# Reshaping a minibinder for a fungal RNase III

The starting design is a 63-residue minibinder whose three helices lie against a mostly helical patch of RNase III from Eurotiales fungi.

Target sequence: MTITSTLEDGRIQAVEGIIGYRFVDETLLREALQAAGYSYPIDGNKNLALVGDAALRLVLVSDGYKRHVFKGREEISERGMINNVLSATGSNANLAQVGFQNGLDRFIYTNPSQAGVVSKGVMATTIEAILGAVYMDSNSDIRIVREVAAVLGLSWPDLPN

Starting binder: HRYPLQFSDEEMDERARETDAMGEARASGRLSASARARYREFVRLLSDEELDEFLRRLARLRQ

A model of the two together, with the target as the first chain:
């Protein structure tokens, strides 16, 4: 059972502020903030995380295509450079770092047996779930997902000269 | 040893208004990088009691 309270409403508003997006259907964000094992369904935000993983990959691949990704290295193709950025930016380590740097750990519902500790894995999945929730709430508008990802710090790095 | 609240009522209200505005940014325009940086620092500094107070203030803005 989802209980709507003053603190719960405030939590949603705080996360909307962090990511720069106002949800039409706030139940999507509530779902995204529920780590697996917190409540029912037991998988929590993992389905939204699948959506967000795909959306983030699309953002990064399409942005790489537009940027004429780095052609100065003879051993690395343009597609190889895009794959490298995908792997680095979308890695659990980077997703977790982004989430903690944005203060999202204060707003994630975790399994009580974890004493409120948010692991790197939970944080990474939650970042993807938030992006997935944005994608679903925006009627699949990848441009909005790109903007939210950028706000969080999930964008192409500056290329060396 | 620390005071229960680090922030005045006025500062808490200002941050709540800024946070609500950041959520609305797409409808009304872009928020500055400094506003986002200020928000992230603010959230990092809140005690658990201060966080609850902040969330209540946020909820009141939409009433």
């Amino acid at each position: 059972m989802t209980i709507t309270s003053t603190l719960e409403d405030g939590r949603i508003q705080a996360v909307e502020g962090i990511i720069g997006y106002r949800f039409v259907d706030e139940t999507l964000l509530r779902e995204a903030l529920q780590a697996a094992g917190y409540s029912y369904p037991i998988d929590g935000n993992k389905n939204l995380a699948l959506v967000g993983d795909a959306a983030l990959r699309l953002v990064l691949v399409s942005d790489g295509y537009k940027r004429h990704v780095f052609k100065g290295r003879e051993e690395i193709s343009e597609r190889g450079m895009i794959n490298n950025v995908l792997s680095a930016t979308g890695s659990n380590a980077n997703l977790a770092q982004v989430g903690f740097q944005n203060g999202l750990d204060r707003f994630i519902y975790t399994n009580p047996s974890q004493a409120g500790v948010v692991s790197k894995g939970v944080m990474a999945t939650t970042i993807e779930a938030i992006l997935g929730a944005v994608y679903m709430d925006s009627n699949s508008d990848i441009r909005i997902v790109r903007e939210v990802a950028a706000v969080l710090g999930l964008s192409w790095p500056d290329l060396p000269n | 040893h620390r005071y229960p609240l680090q922030f005045s009522d006025e500062e808490m209200d200002e941050r709540a208004r800024e946070t609500d505005a950041m959520g609305e940014a797409r409808a009304s325009g872009r928020l500055s990088a400094s506003a986002r940086a200020r928000y992230r620092e603010f959230v990092r500094l809140l005690s658990d009691e201060e966080l609850d107070e902040f969330l209540r203030r946020l909820a009141r803005l939409r009433q």

Binder helix 1 sits beside the target loop that carries Arg22. Helix 2 reaches from target Ile18 toward Arg106 and Phe107, while helix 3 follows the target helix containing Thr6 and Ala14.

Structures and effects here are computed, not measured, with each effect reflecting how a prediction model rates the interface. Every mutant is built on the best design so far, called the reference, and compared with it. All mutations are in the binder.

## 1. R36L and L46E

Binder Arg36 hydrogen-bonds to the target backbone at Gly17 and Ile18, and binder Leu46 bonds through its backbone to target Arg106. Does the R36L/L46E mutant hold the target more tightly? Seemingly not; its predicted grip loosens sharply. It finds no reliable placement, and the two mutations' effects cannot be separated.

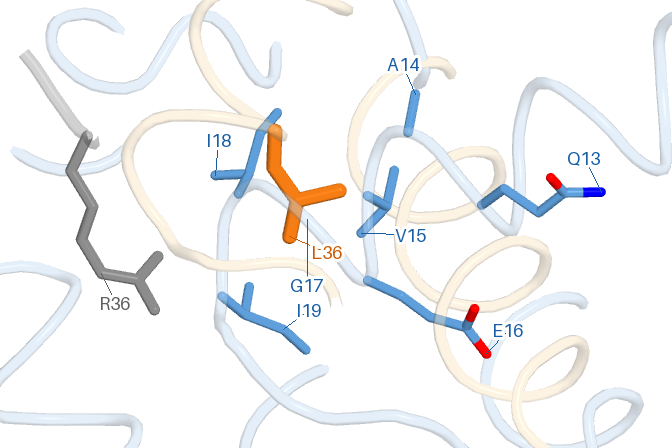
R36L overlaid on the reference pose near target Gly17 and Ile18, with the old side chain gray, the new one orange and target residues blue. Each close-up shows one of several predicted models, with close polar atoms joined by dashes; only those that persist from model to model count as bonds in the text.

## 2. Q6R

Binder Gln6 lies in a loop with no lasting target contact. Does Q6R help or harm binding? Neither, really, in the prediction. Arginine also stays clear of the target, which probably explains the indifference. The starting design remains the reference.

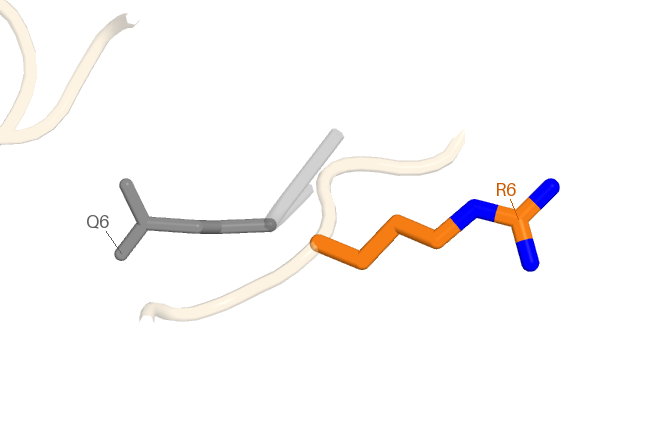
Q6R, with no target residue near enough to draw.

## 3. D48E and R62P

In binder helix 3, Asp48 forms a salt bridge with target Arg106, and Arg62 pairs with target Glu16 and Glu26. Are D48E and R62P together positive, negative or null for predicted affinity? Null, most likely, so neither is kept.

Glu48 preserves its bridge, while Pro62 lets go of the target. New hydrogen bonds from binder Asp20 and Gln63 to target Arg22 may compensate, as may removing a positive charge from beside that arginine.

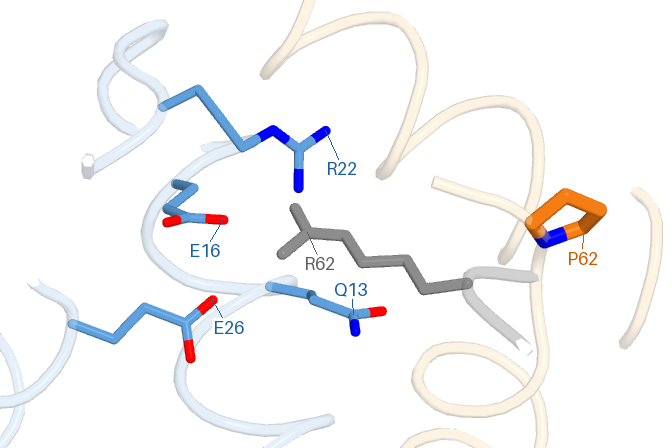
R62P with target Gln13, Glu16, Arg22 and Glu26.

## 4. G23A

Gly23, in binder helix 1, shares a backbone-to-backbone hydrogen bond with target Arg22. Does G23A give a firmer hold? Seemingly yes; predicted binding improves, and this mutant becomes the reference.

Ala23 keeps the bond and rests against target Glu16, while binder Arg40 gains a hydrogen bond to target Asn102. The methyl group plausibly fills a small gap, and alanine favors a helix more than glycine does.

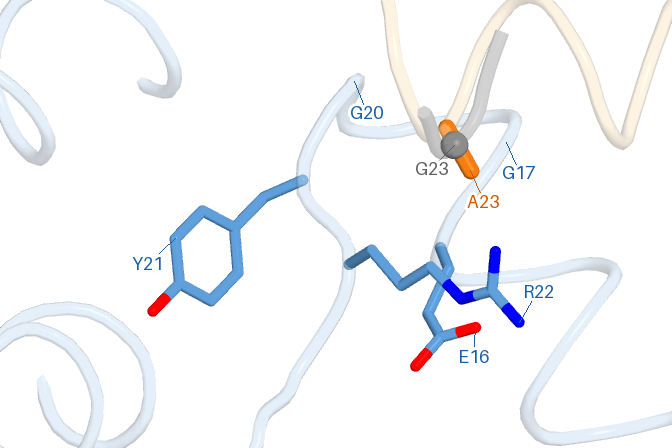
G23A with target Glu16, Tyr21 and Arg22.

## 5. R36T

From helix 2, binder Arg36 reaches the backbone of target Gly17 and Ile18 and leans on Val151. Is R36T a help or a harm? A severe harm to modelled binding. Thr36 makes no persistent contact, probably because it is too short to reach the backbone oxygens near the end of the target helix.

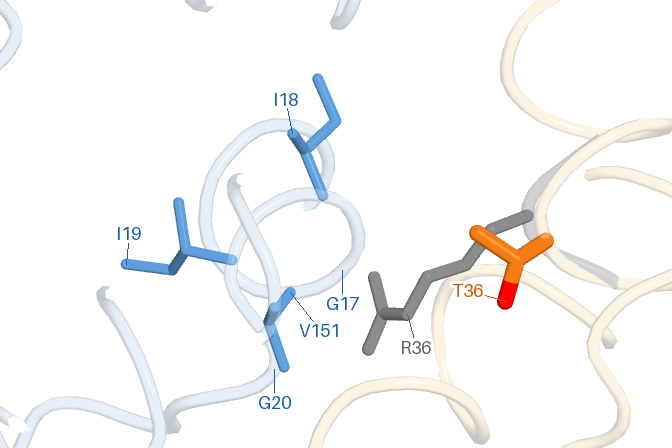
R36T with target Gly17, Ile18 and Val151.

## 6. V43H and L58D

The backbone of binder Val43 bonds to target Arg106, and binder Leu58 lies against target Gln13 and Ala14. How does V43H with L58D rate for predicted affinity? Strongly negative, most likely. No convincing bound arrangement emerges. Both mutations put polar groups in place of nonpolar ones, and either could be responsible.

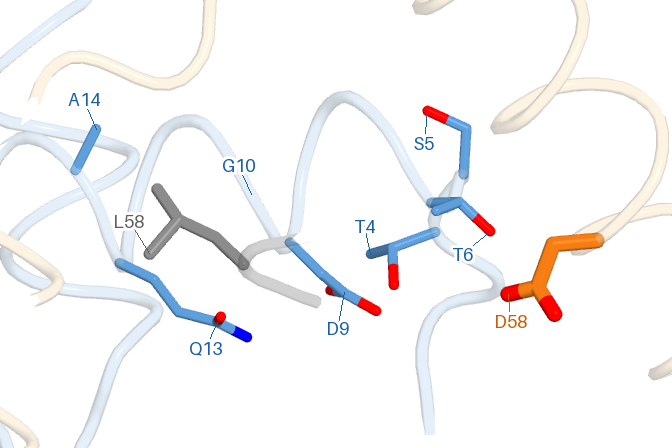
L58D overlaid on the reference pose near target Gly10, Gln13 and Ala14.

## 7. L46A and D48V

Binder Leu46 and Asp48 both engage target Arg106, through a backbone hydrogen bond and a salt bridge respectively. Do L46A and D48V tighten the grip? Apparently not; it is predicted to be far weaker.

Ala46 retains the backbone bond, but Val48 only grazes Arg106, and binder Arg36 slips off target Val151. The cost could come from losing leucine's bulk, aspartate's charge or both.

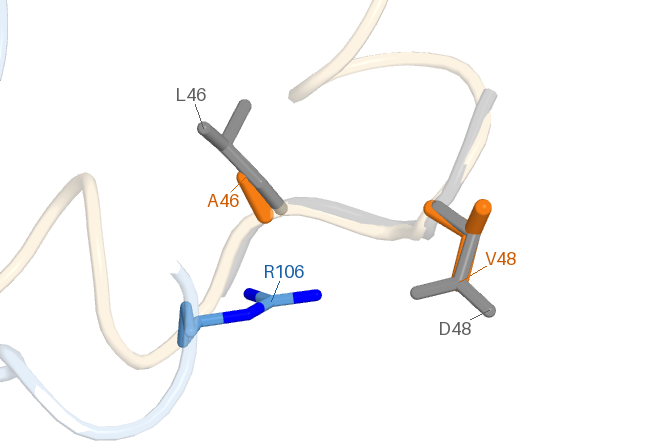
L46A and D48V with target Arg106.

## 8. R26K and L58P

In the reference, binder Arg26 just brushes target Glu147, while binder Leu58 covers target Gln13 and Ala14. Do R26K and L58P help or harm? They harm predicted binding badly, leaving the binder's position uncertain. Proline within helix 3 is a plausible cause, since it disrupts helical hydrogen bonding, but the lysine cannot be cleared.

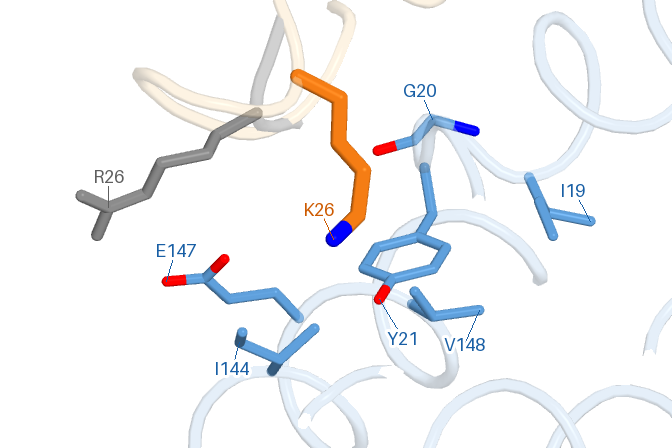
R26K overlaid on the reference pose near target Tyr21, Ile144 and Glu147.

## 9. L46Y

Leu46, in the loop between binder helices 2 and 3, meets target Arg106 only through its backbone. Is L46Y positive, negative or null? Most likely very negative for computed affinity, with no dependable docking.

Tyrosine has the same backbone, so the contact alone does not explain this. Leucine's side chain may hold the loop and its flanking helices in shape.

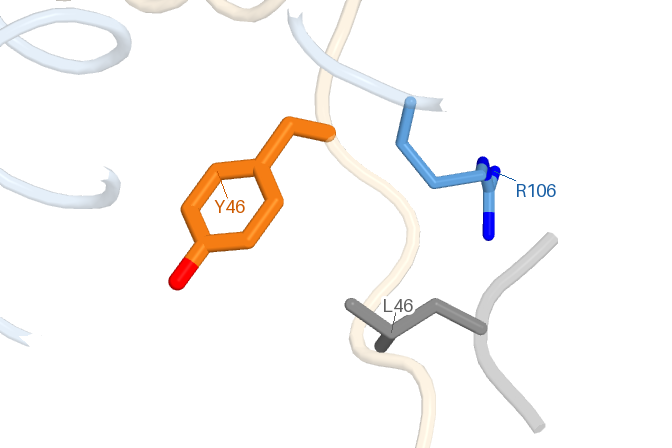
L46Y overlaid on the reference pose beside target Arg106.

## 10. L51Q

Leu51, in binder helix 3, nestles against target Arg106 and Phe107. Does the L51Q mutant cling more tightly? Seemingly not; its modelled hold weakens greatly.

Gln51 adds a hydrogen bond to Arg106 but loses Phe107, and the binder's bonds to target Gly17 and Asn102 disappear. A polar contact seems a poor trade for hydrophobic packing on an aromatic ring.

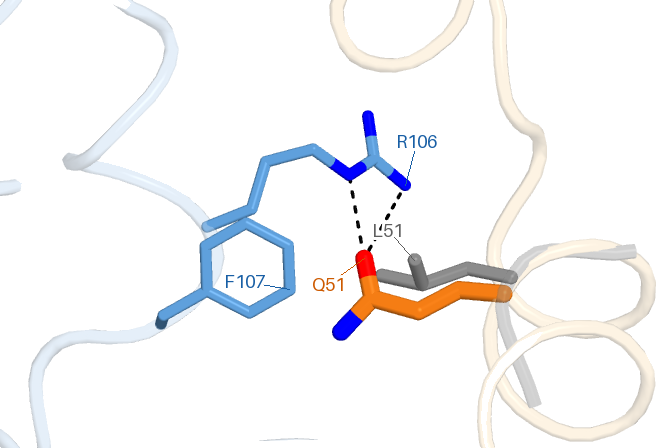
L51Q with target Arg106 and Phe107.

## 11. V43D

Val43, in binder helix 2, offers its backbone to target Arg106. Does V43D help or hurt? It hurts predicted binding a great deal, and no trustworthy complex forms. This position lies near target Phe107, where a carboxylate may be costly to bury, and aspartate is also a poor helix former.

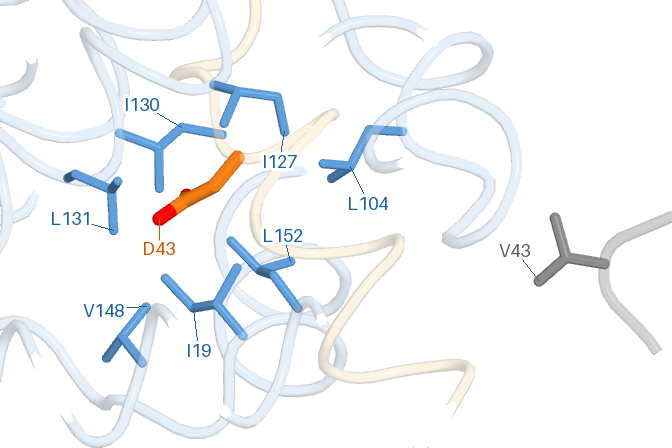
V43D overlaid on the reference pose, with target residues including Ile19, Leu104 and Ile130.

## 12. A33E and D48P

Ala33, in binder helix 2, has no regular target partner, while binder Asp48 pairs with target Arg106. Where do A33E and D48P leave predicted affinity? On the positive side, most likely, and both join G23A in the reference.

Glu33 makes no lasting contact and Pro48 hardly meets Arg106, so that salt bridge appears dispensable. Elsewhere, binder Arg26 gains a bond to the backbone of target Gly20 and contacts with Val148 and Val151, although binder Arg36 and Arg40 lose their respective bonds to target Gly17 and Asn102. Proline may suit the start of helix 3, but neither mutation can be credited alone.

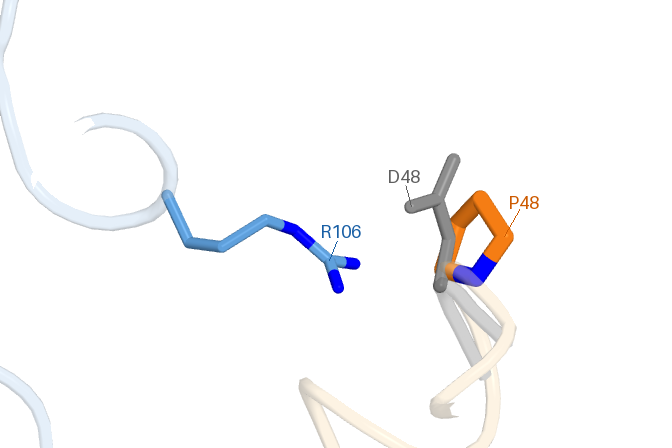
D48P with target Arg106.

## 13. D20E

Asp20, in binder helix 1, holds target Arg22 with a salt bridge and a backbone hydrogen bond. Does D20E strengthen the binder's hold? Seemingly not; the computed grip is much looser.

Glu20 keeps the bridge but loses the hydrogen bond, and binder Arg26 gives up its bond to target Gly20 and its packing against Glu147 and Val148. The longer side chain may nudge helix 1 out of position.

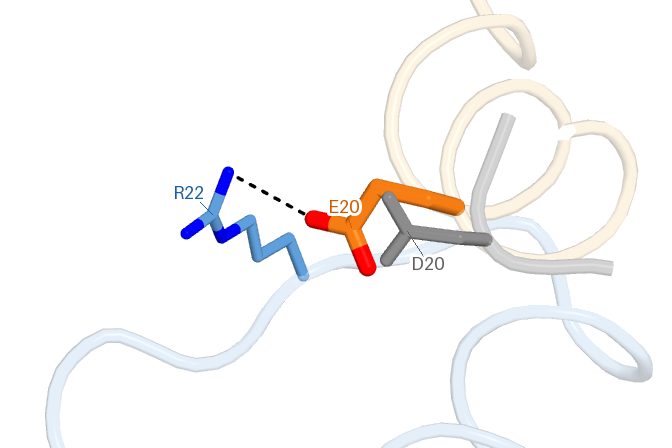
D20E with target Arg22.

## 14. D20E and A59V

Binder Asp20 engages target Arg22, while binder Ala59 touches target Thr6 and bonds through its backbone to Gln13. Is D20E with A59V helpful or harmful? Harmful to predicted binding, though less so than D20E alone.

Glu20 again keeps only the salt bridge. Val59 contacts target Thr6 and Asp9, without the Gln13 bond. Its added packing may partly offset D20E, but that does not show it would help by itself.

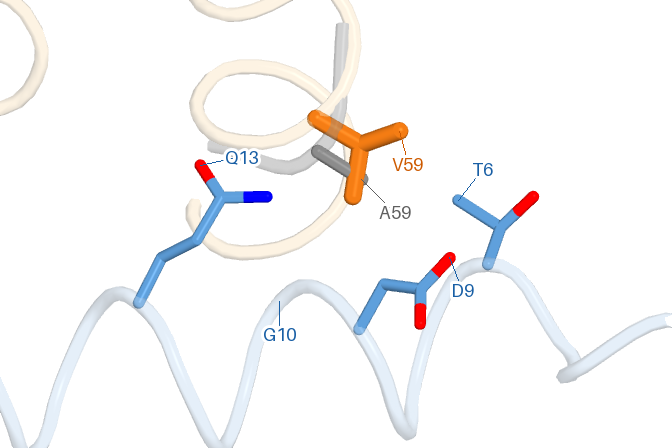
A59V with target Thr6, Asp9, Gly10 and Gln13.

## 15. R36W

Binder Arg36 now hydrogen-bonds to target Asn102 and the backbones of Ile18 and Val151. Should R36W be rated positive, negative or null? Heavily negative for expected affinity, most likely. The mutant cannot be placed with confidence. A rigid indole ring presumably cannot reproduce arginine's flexible reach and spread of hydrogen-bond donors.

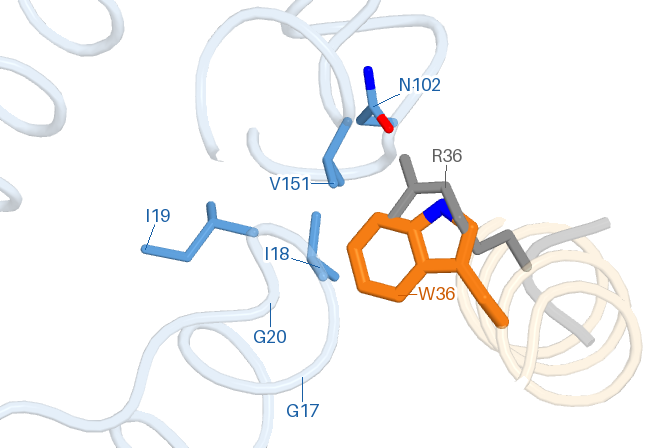
R36W overlaid on the reference pose near target Ile18, Asn102 and Val151.

## 16. R26E and L46K

Binder Arg26 pairs with target Glu147, bonds to Gly20 and lies across Val148 and Val151. Binder Leu46 makes its backbone bond to target Arg106. Do R26E and L46K secure a tighter hold? It seems not; predicted binding falls steeply, with no settled placement.

Glu26 could repel Glu147, but replacing Leu46 with tyrosine is damaging on its own, so either position may be to blame.

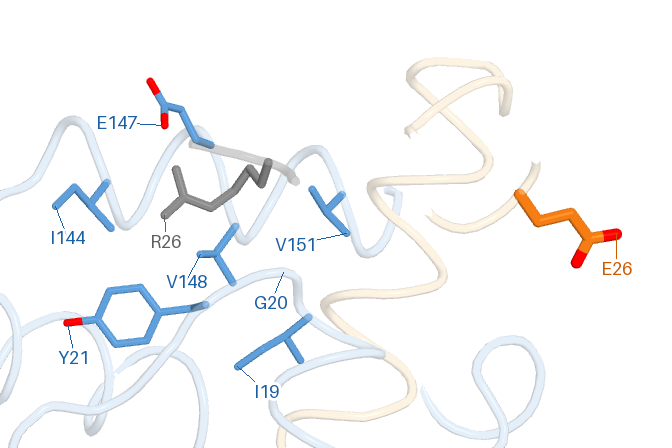
R26E overlaid on the reference pose near target Gly20, Glu147 and Val151.

## 17. A23L

Binder Ala23 touches target Glu16 and now shares a backbone hydrogen bond with Tyr21. Does A23L help or harm? It harms modelled binding substantially.

Leu23 contacts target Glu16 and Arg22, but the backbone bond is gone, and binder Arg26 leaves target Val148 and Val151. Despite new packing elsewhere, leucine probably props apart backbones that alanine lets meet.

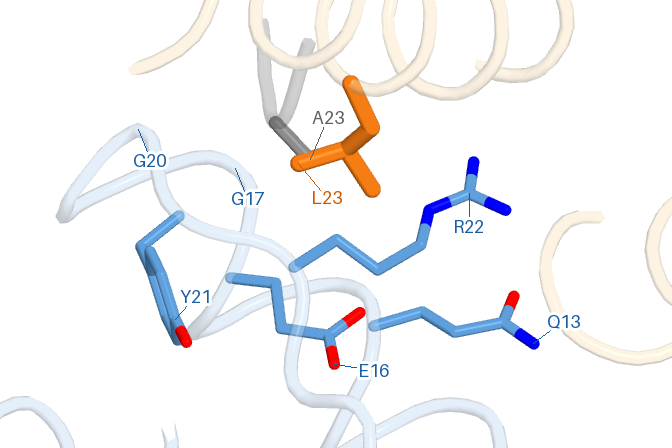
A23L with target Glu16, Tyr21 and Arg22.

## What this target wants

The best design carries G23A, A33E and D48P. It is predicted to bind far better than the starting design, with a confidently modelled interface.

Final binder: HRYPLQFSDEEMDERARETDAMAEARASGRLSESARARYREFVRLLSPEELDEFLRRLARLRQ

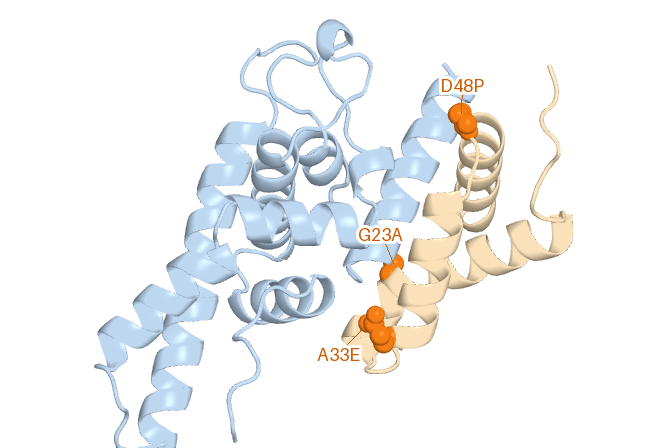
The final complex, with the target pale blue, the binder pale orange and the side chains changed by G23A, A33E and D48P as orange spheres.

Around the target loop from Gly20 to Arg22, the predictions favor a close fit. Binder position 20 does better with aspartate than glutamate, and position 23 with alanine than glycine or leucine. Binder Arg36 supplies long-reaching hydrogen bonds to the target backbone, and every mutant lacking it fares much worse. Binder Arg26 appears to suit target Glu147 and the nearby valines, though it is never changed alone.

Near target Arg106 and Phe107, the predictions favor the binder's nonpolar Val43 and Leu51, with leucine kept at loop position 46. Position 48 can do without its salt bridge, at least as proline alongside Glu33. Binder Leu58 also looks worth keeping, on evidence from paired mutations only.

The changes to avoid are polar replacements in that hydrophobic patch, substitutions of binder Arg36 or Leu46, and longer side chains at positions 20 and 23, where the binder must approach the target closely.